Nanobody mutations against a GerMN domain-containing protein

Target, a GerMN domain-containing protein from Nocardioides sp. S5: MCGCGTGQVQPVDRGVPVVLWLRGDDVLVPAPVDASCEDPSSEVVEATLRTLAAAPSTQERDRGLASALPPSARLELVATSDGLARVDVDLIDLGDPERLPFAVGQLVLSVTSAPGVDAVEMTTSGRLVEAPLPGGALADGAVTADDYAELLSGPDETADVPSDLGCPDPDPER
Starting nanobody, numbered sequentially along the chain: QVQLQESGGGLVQPGGSLRLSCAASGTTSRLGLAGWYRQAPGKERELVASIWGGTFTNYAESVEGRFTISRDNVKNTLYLQMNSLKPEDTAMYYCRDFLRNSWGQGTQVTVSS

Backbone model:
Amino acid sequence: MCGCGTGQVQPVDRGVPVVLWLRGDDVLVPAPVDASCEDPSSEVVEATLRTLAAAPSTQERDRGLASALPPSARLELVATSDGLARVDVDLIDLGDPERLPFAVGQLVLSVTSAPGVDAVEMTTSGRLVEAPLPGGALADGAVTADDYAELLSGPDETADVPSDLGCPDPDPER
Amino acid sequence: QVQLQESGGGLVQPGGSLRLSCAASGTTSRLGLAGWYRQAPGKERELVASIWGGTFTNYAESVEGRFTISRDNVKNTLYLQMNSLKPEDTAMYYCRDFLRNSWGQGTQVTVSS
């Protein structure tokens, strides 16, 4: 089976969990993760964190995808409760400061793609980490996919990205 | 618009210490991702230290162990504690807000006997 003749890459379907990779220096692009929206939320979140901690696959790198997360980054799910995922982050080295909003965007958008996860709160060694927002402010607590949605569209719309990402809510009835 | 004002530079002998300050004004938002650069005469401006949220830091190899970056969220002020200063540290020091891509006007540090 050879798909190399077309150069085509399968777009990410709606209704699946994703991770976000950086293309160029300016846009986040979704890619599939080996998990199902039918899995428990914590298992899906752990799968996205594990995938983010790894480098993009060879196929993804061939598409020009990279990670803004430093190679030393450690990402651990601490808890999920009431739509909030708390993720412990350990960066031994900060890396390139100009890419940090994209690194945080990768984390937040990937984790909120899991079923029933609406927000992410970052900690390190039990202390809250203030999240840099794309507009230059800091968030003092939980952040959402909406806070980072502008990173899914490059400046002047240089990339096409799906308009809805991730798993549907597991229980819309309330 | 954030406005950045450095202070604390001056003349110091080798082995001495200085503490640079960078006060941010013109916004209610805190300095979230910030750093210090320096530029010696005839050289390119280089990143010396950076800090995110008060927790994660990065230092140029030439200053590691001698300089410490820190932040006071109440005063919205960035600091650079510079110890064991060497003549090679002589430069104009600038603070930068990475998120807003804003620079201060600089403060001179001169290390000379």

Every structure and outcome below is a prediction model's opinion of the interface, not a laboratory measurement.

1. Problem: The first parent is the starting nanobody. Its CDR2 takes three neighbouring mutations, Gly54→Glu + Thr57→Ile + Asn58→Lys, which add one negative charge, one greasy side chain and one positive charge. How does the triple mutant compare with the parent? Solution: It shows no clear change in the prediction, and the parent stays. Glu54 gains a salt bridge with target Arg127, where Gly54 had no steady contact. Lys58 now packs against target Leu94 and hydrogen-bonds to the backbone of target Gly95, while Ile57 loses the slight touch that Thr57 had on Leu94. The new contacts look favourable but bring no predicted gain, and the trio cannot be separated.

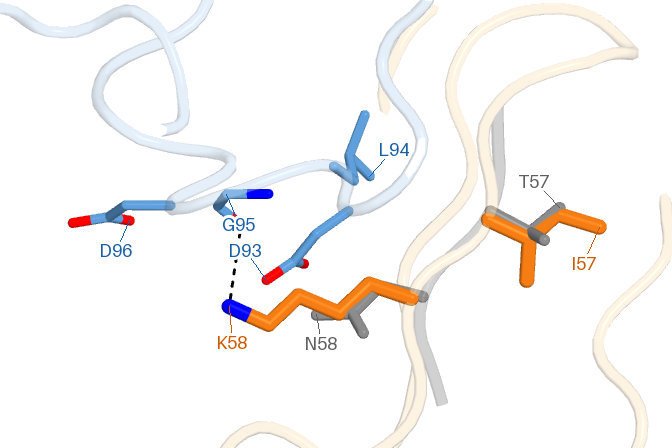
Asn58→Lys and Thr57→Ile near target Asp93, Leu94, Gly95 and Asp96, with the old side chains in gray, the new ones in orange and the target in blue. Only one of the repeated predictions is pictured each time, with dashes for its possible hydrogen bonds; the text counts only contacts that most of the models share.

2. Problem: Arg100 sits in CDR3. The mutation Arg100→Lys keeps the positive charge but changes the group that carries it. Does so conservative a swap matter? Solution: It comes out far ahead in the prediction and becomes the parent. Both side chains hydrogen-bond to the backbone of target Gly136, so the local contact is preserved. Elsewhere, Arg30 now packs against target Leu138, and Thr57 forms a backbone-to-backbone hydrogen bond with target Leu94, although Thr55 loses its contact with target Thr124. Those distant gains may contribute, but the contacts alone do not account for so large an effect.

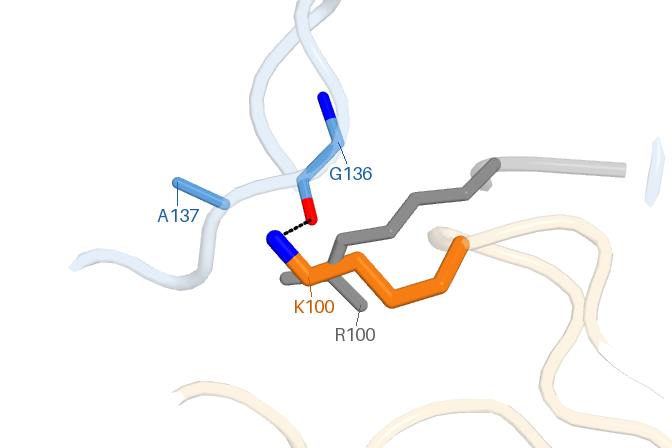
Arg100→Lys beside target Gly136 and Ala137.

3. Problem: Three mutations now fall in three different loops: Leu33→Ser in CDR1, Asn58→His in CDR2 and Leu99→Ile in CDR3. Can the interface take all of them together? Solution: The triple mutant underperforms in silico by a wide margin, so the parent is kept. In the parent, Leu33 packs on target Pro97 and Leu100, Asn58 hydrogen-bonds to target Asp93, and Leu99 rests on target Pro132, Gly136 and Leu138. With the mutations, the model cannot place the nanobody reliably, so no new contacts can be read. Small, polar Ser33 probably fills a greasy site poorly, but the blame cannot be divided among the three.

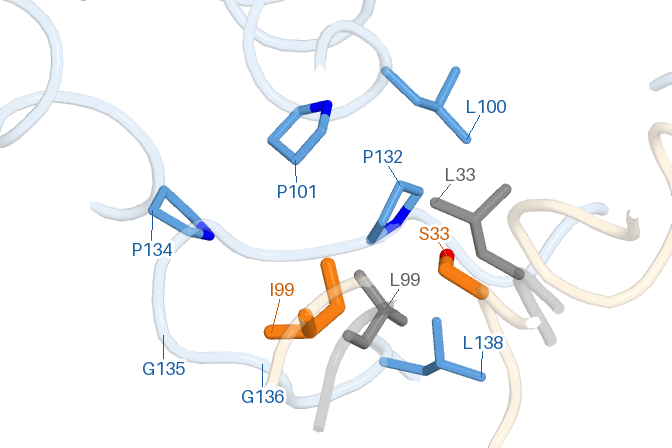
Leu99→Ile and Leu33→Ser, with target Leu100, Pro101, Pro132, Pro134, Gly135, Gly136 and Leu138 drawn.

4. Problem: Arg30 lies in CDR1. What follows when Arg30→Ile swaps its positive charge for a greasy side chain? Solution: The mutation is expected to reduce affinity, and the parent remains. Arg30 forms salt bridges with target Glu130 and Asp140 and packs on target Leu138; Ile30 has no steady contact with the target. Phe56 gains contact with target Leu94, but the backbone pairing between Thr57 and Leu94 disappears. The likely reason is charge: an uncharged side chain cannot answer two acidic residues.

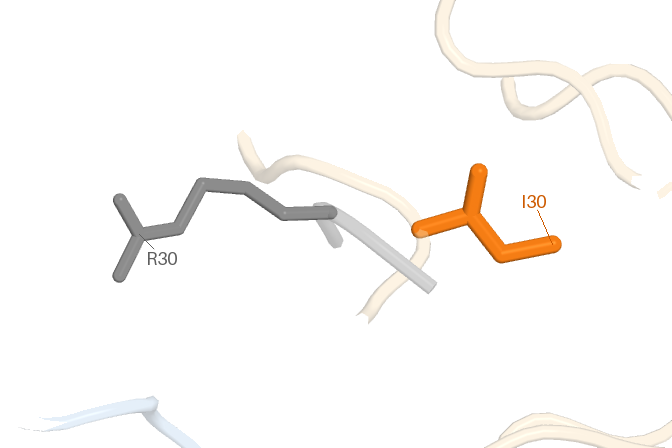
Arg30→Ile, with the old binder laid onto the new pose and no target residue close enough to be drawn.

5. Problem: Thr55, in CDR2, has a small polar side chain. How does Thr55→Ile, which is larger and greasier, fare? Solution: It outperforms the parent in silico and replaces it. Thr55 had no steady contact in that parent, whereas Ile55 packs against target Thr124 and Arg127. A plausible reading is that the bulkier side chain covers target surface that threonine left open.

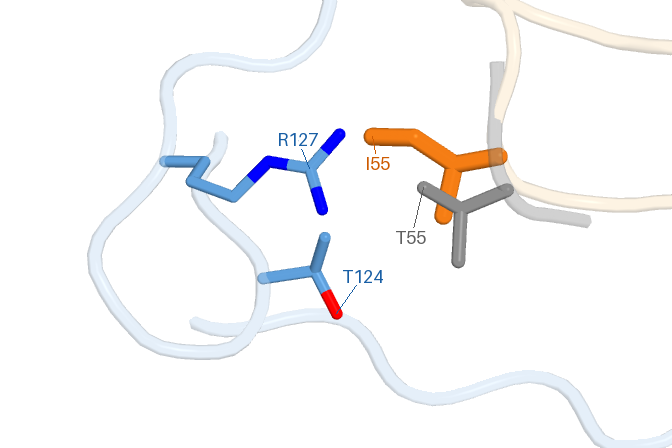
Thr55→Ile next to target Thr124 and Arg127.

6. Problem: Leu99 belongs to CDR3. Would Leu99→Tyr, a larger aromatic residue with a polar hydroxyl, serve there? Solution: The prediction puts it far behind, and the parent stands. Leu99 packs on target Pro132, Gly136 and Leu138. With Tyr99 the model no longer settles on a dependable arrangement, so what the tyrosine would touch is unknown. Its extra size may be hard to accommodate, though the model offers no structure firm enough to confirm that.

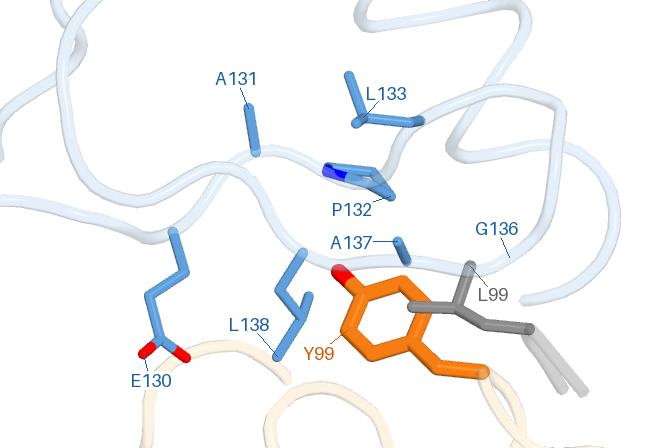
Leu99→Tyr, with target Glu130, Ala131, Pro132, Leu133, Gly136, Ala137 and Leu138 drawn.

7. Problem: Leu33, in CDR1, changes again, this time alone and to a greasy aromatic: Leu33→Phe. Is greasiness enough at this position? Solution: Apparently not, since the mutation is expected to reduce affinity strongly, and the parent is unchanged. Leu33 packs against target Pro97 and Leu100, and with Phe33 the predicted interface loses its certainty. Phenylalanine keeps the hydrophobic character, so its greater bulk is the more likely difficulty.

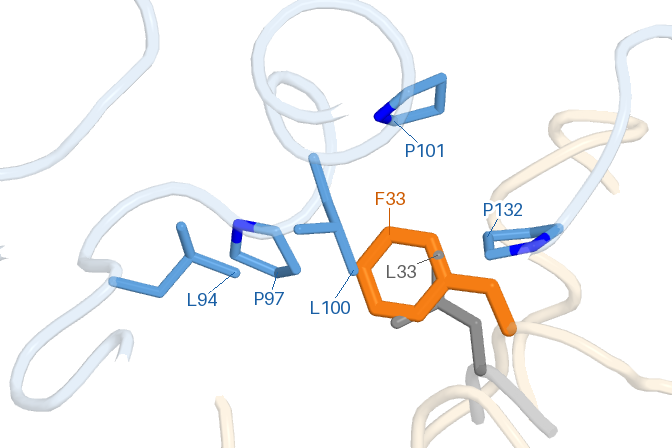
Leu33→Phe around target Leu94, Pro97, Leu100, Pro101 and Pro132.

8. Problem: Gly32→Thr in CDR1, Phe56→Met in CDR2 and Leu99→Met in CDR3 arrive together. Can flexible methionines stand in for phenylalanine and leucine while Thr32 adds a polar side chain? Solution: The combination underperforms the parent by a large margin in silico and is dropped. Thr32 gains a hydrogen bond to target Glu130 and packs on Glu130 and Leu138. Met99 keeps Leu99's contacts with target Pro132, Gly136 and Leu138. Met56 still meets target Leu91, Thr124 and Val129 but gives up Phe56's contacts with Val89 and Asp90, and Arg30 loses its salt bridge with target Asp140. Losing the aromatic ring at 56 may hurt, but the round does not isolate it.

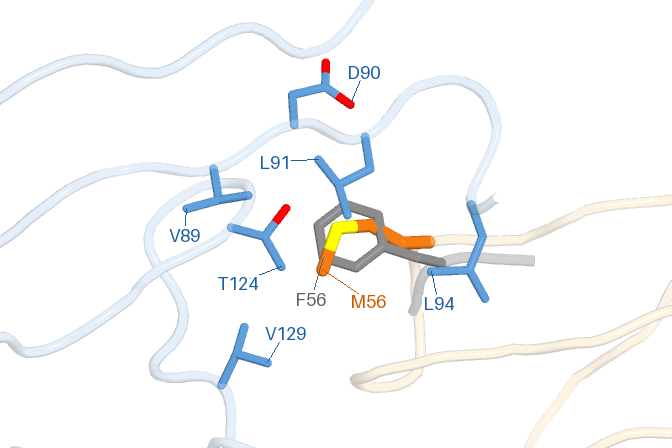
Phe56→Met near target Val89, Asp90, Leu91, Leu94, Thr124 and Val129.

9. Problem: Thr57, in CDR2, mutates by itself: Thr57→Ile. What does a greasier side chain do here without other changes? Solution: It comes out far behind in the prediction, and the parent continues. Thr57 shares a backbone-to-backbone hydrogen bond with target Leu94, while Ile57 only grazes that residue. Phe56 and Asn58 gain packing on Leu94, and Asn58 picks up a hydrogen bond to target Asp93. Against that, Arg30 loses target Leu138 and Arg71, in the framework, loses its salt bridge with target Glu130. The lost backbone pairing may matter more than the added packing, though this is only an inference.

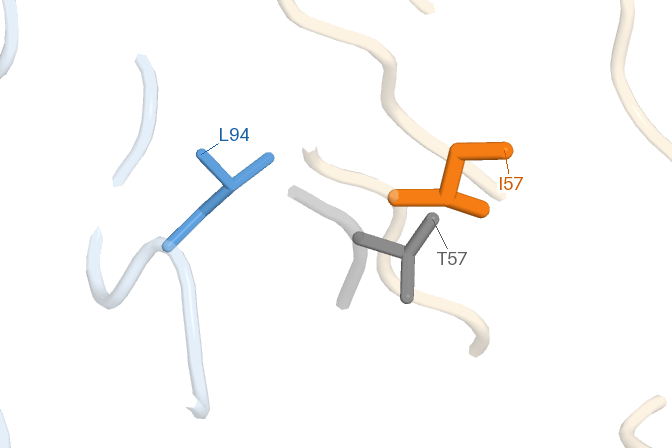
Thr57→Ile beside target Leu94.

10. Problem: Arg30, in CDR1, is replaced by a smaller greasy residue, Arg30→Val. Does the parent, which now carries Ile55, tolerate it? Solution: The mutation is expected to reduce affinity by a large amount, so the parent holds. Val30 makes no steady contact, where Arg30 bridges target Glu130 and Asp140 and packs on Leu138. The framework's Arg71 also loses its salt bridge with Glu130, while Phe56 and Asn58 gain contact with target Leu94. As with isoleucine at this position, the missing positive charge is the simplest explanation.

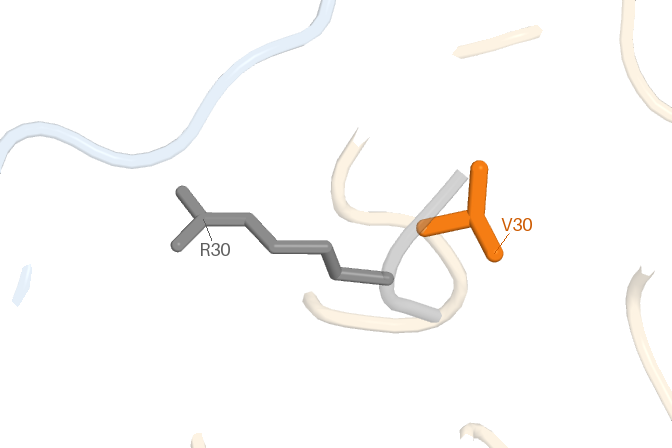
Arg30→Val, with the old binder laid onto the new pose and no target residue close enough to be drawn.

11. Problem: CDR1 position 33 now receives an aromatic side chain with a hydroxyl, Leu33→Tyr. Does the polar group change the picture? Solution: No; this mutation underperforms the parent severely in silico, and the parent remains. Leucine's packing on target Pro97 and Leu100 gives way to an interface the model cannot define with confidence. Tyrosine is both bulkier and more polar than leucine, and either property could be unsuited to this greasy contact.

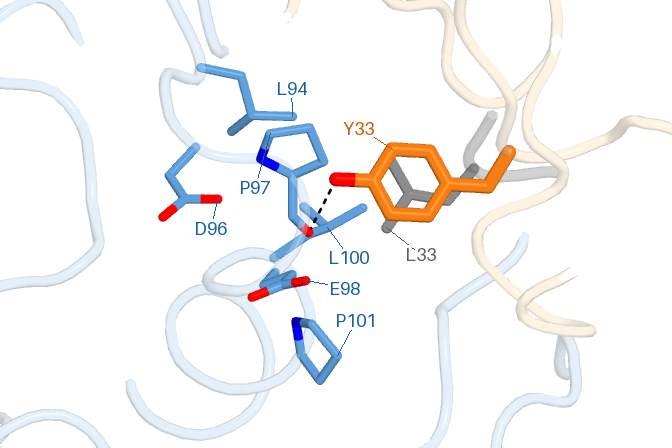
Leu33→Tyr, with target Leu94, Asp96, Pro97, Glu98, Leu100 and Pro101 drawn.

12. Problem: Arg30→Tyr in CDR1 joins two milder CDR3 mutations, Arg96→Lys and Phe98→Leu. How does the set perform? Solution: It falls far behind in the prediction, leaving the parent in place. Both CDR3 replacements keep their contacts: Lys96 retains the salt bridge with target Glu98, and Leu98 still packs on target Pro97 and Glu98. Tyr30, however, has no steady contact, so the salt bridges with target Glu130 and Asp140 are gone. Arg71 also releases Glu130, and Leu33 no longer packs on Pro97. The loss of charge at 30 is a reasonable suspect, though the mutations were not separated.

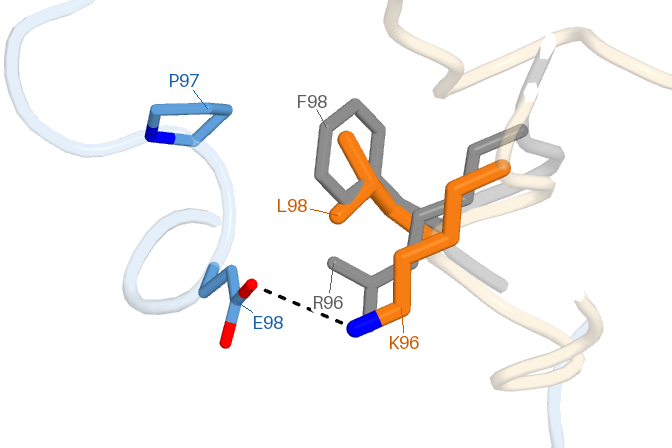
Phe98→Leu and Arg96→Lys at target Pro97 and Glu98.

13. Problem: Two CDR glycines gain side chains, Gly32→Leu in CDR1 and Gly53→Asp in CDR2, alongside Phe98→Ile in CDR3. What is the combined effect? Solution: The triple mutant is expected to enhance affinity greatly and becomes the new parent. Leu32 packs on target Glu130 and Pro132, where Gly32 had only slight contact. Asp53 packs on Glu130 and hydrogen-bonds to its backbone, despite a like charge nearby. Ile98 keeps Phe98's contacts with target Pro97 and Glu98, and Asn58 gains a hydrogen bond to target Asp93 and packing on Leu94. Some contacts vanish: Arg30 with Asp140, Arg71 with Glu130, and Leu99 with Leu138. The added side chains may fill space the glycines left empty, but no single mutation can take the credit.

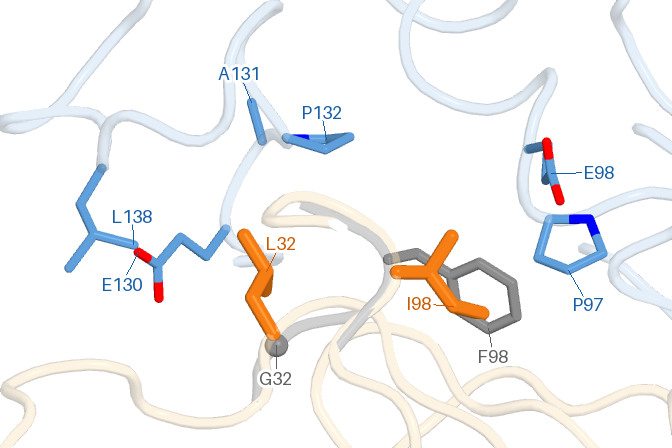
Phe98→Ile and Gly32→Leu, with target Pro97, Glu98, Glu130, Ala131, Pro132 and Leu138 drawn.

14. Problem: Leu99→Tyr in CDR3 returns on the new parent. Does the changed background make tyrosine acceptable? Solution: It still comes out far behind in the prediction, and the parent stays. This time the contacts can be read, and they look richer: Leu99 packs only on target Pro132, while Tyr99 reaches Pro132, Leu133 and Gly136 and hydrogen-bonds to the backbone of Leu133. Asp53 also gains packing on target Val129. These contacts do not explain the poor result, a reminder that more contacts need not mean a better predicted binder.

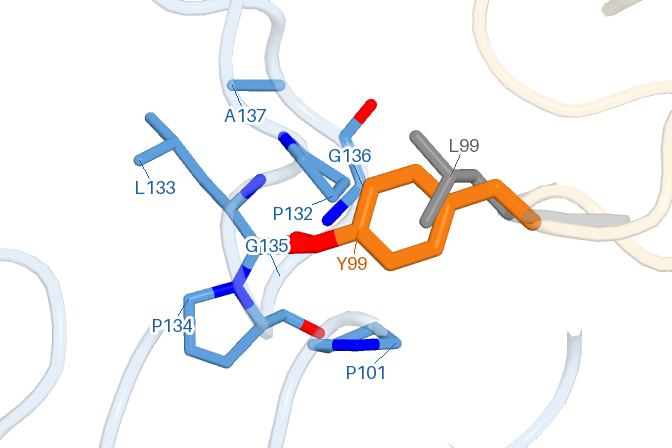
Leu99→Tyr near target Pro101, Pro132, Leu133, Pro134, Gly135, Gly136 and Ala137.

15. Problem: CDR2 residue 55 goes from greasy to polar with Ile55→Asn. Can hydrogen bonding replace hydrophobic bulk? Solution: The mutation underperforms the parent in silico and is not carried forward. Asn55 keeps the packing on target Thr124 and adds a hydrogen bond to target Arg127, and Asp53 gains contact with target Val129. The listed contacts therefore do not show a loss; one possible reason is that isoleucine's hydrophobic surface is worth more here than the extra polar bond.

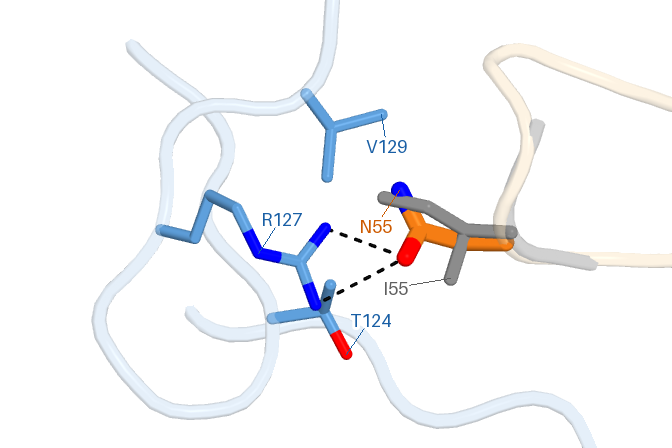
Ile55→Asn beside target Thr124, Arg127 and Val129.

16. Problem: Ile51, in CDR2, has only marginal contact with the target. Is there room for a long, charged side chain, Ile51→Lys? Solution: The mutation is expected to reduce affinity sharply, and the parent is retained. Ile51 just brushes target Leu94, yet with Lys51 the model loses its confident placement of the nanobody. Putting a charge where a greasy residue sat is the likely problem, though the damage cannot be traced to a particular contact.

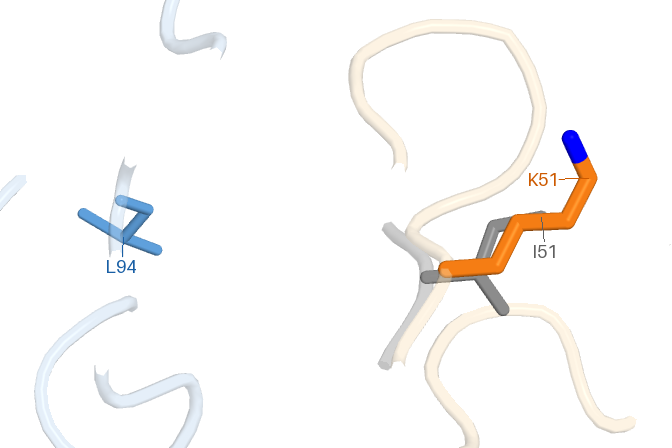
Ile51→Lys near target Leu94.

17. Problem: Arg96→Gly removes a whole charged side chain from CDR3. How much does the design depend on it? Solution: Heavily, according to the prediction, where the mutant comes out far behind and the parent stands. Arg96 makes a salt bridge with target Glu98, and Gly96 has no steady contact. Ile98 also loses Glu98, and Leu99 trades target Pro132 for Pro101, while Leu32 gains Leu138. Glycine has no charge to offer Glu98, which plausibly explains much of the drop.

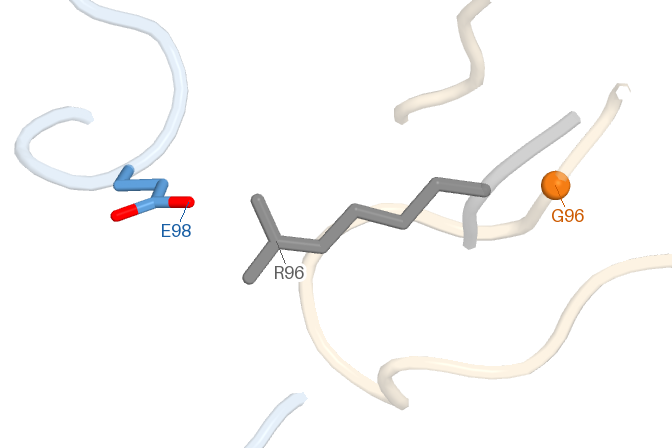
Arg96→Gly at target Glu98.

18. Problem: Phe56→Gly strips the aromatic side chain from CDR2. Can the neighbouring residues compensate? Solution: They do not appear to, as the mutant underperforms the parent by a wide margin in silico, and the parent is kept. Phe56 packs on target Val89, Leu91, Thr124 and Val129, whereas Gly56 makes only faint contact with Leu91, Ile92 and Leu94. Ile55 gains Leu91 and the backbone of Gly54 hydrogen-bonds to Thr124. Yet Leu32 exchanges Glu130 and Pro132 for Leu138, and Trp52 loses its hydrogen bond to the backbone of Glu130. Losing a large hydrophobic surface is the probable cause.

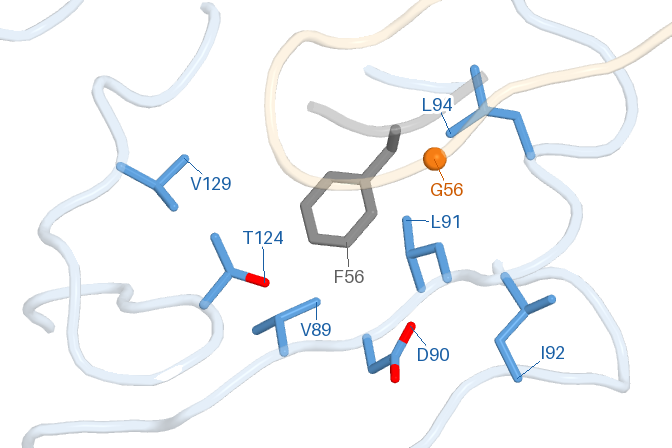
Phe56→Gly, with target Val89, Asp90, Leu91, Ile92, Leu94, Thr124 and Val129 drawn.

The best design overall is the parent from round 13, predicted to be far better than the starting nanobody. It carries Gly32→Leu + Gly53→Asp + Thr55→Ile + Phe98→Ile + Arg100→Lys: QVQLQESGGGLVQPGGSLRLSCAASGTTSRLLLAGWYRQAPGKERELVASIWDGIFTNYAESVEGRFTISRDNVKNTLYLQMNSLKPEDTAMYYCRDILKNSWGQGTQVTVSS

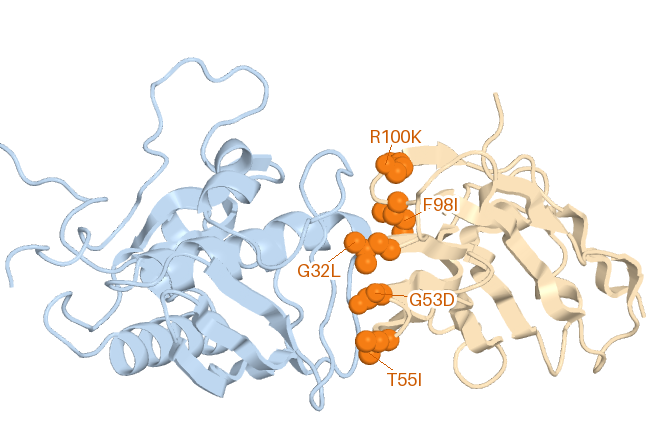
The whole final complex, with the target in pale blue, the nanobody in pale orange and the side chains that differ from the start as orange spheres.

What does this target want from a binder? The predictions favor a greasy core flanked by positive charges. At 33, leucine suits target Pro97 and Leu100; phenylalanine and tyrosine both fail alone in the prediction, and serine fails in company. At 56, phenylalanine covers target Val89, Leu91, Thr124 and Val129, and removing it is costly. Trp52 spans much of the same greasy surface but was never varied. Isoleucine is favored at 55 over threonine and asparagine, and at 51 over lysine.

Charge matters at the edges. Arginine at 30 faces target Glu130, and isoleucine or valine there is predicted to be worse. A positive charge at 96 answers target Glu98; glycine does poorly, while lysine keeps the salt bridge but was seen only in a losing combination. Lysine is preferred to arginine at 100, for reasons the contacts leave open.

Leucine at 99 is the safest choice, since tyrosine falls far behind in two backgrounds. Threonine at 57 is best left alone in the later designs, although isoleucine did no clear harm within the first round's trio. Leu32, Asp53 and Ile98 look promising as a set, but their separate contributions are unknown.

The predictions advise against uncharged residues at 30 and 96, bulky aromatics at 33, and trusting a new hydrogen bond to make up for lost hydrophobic fit.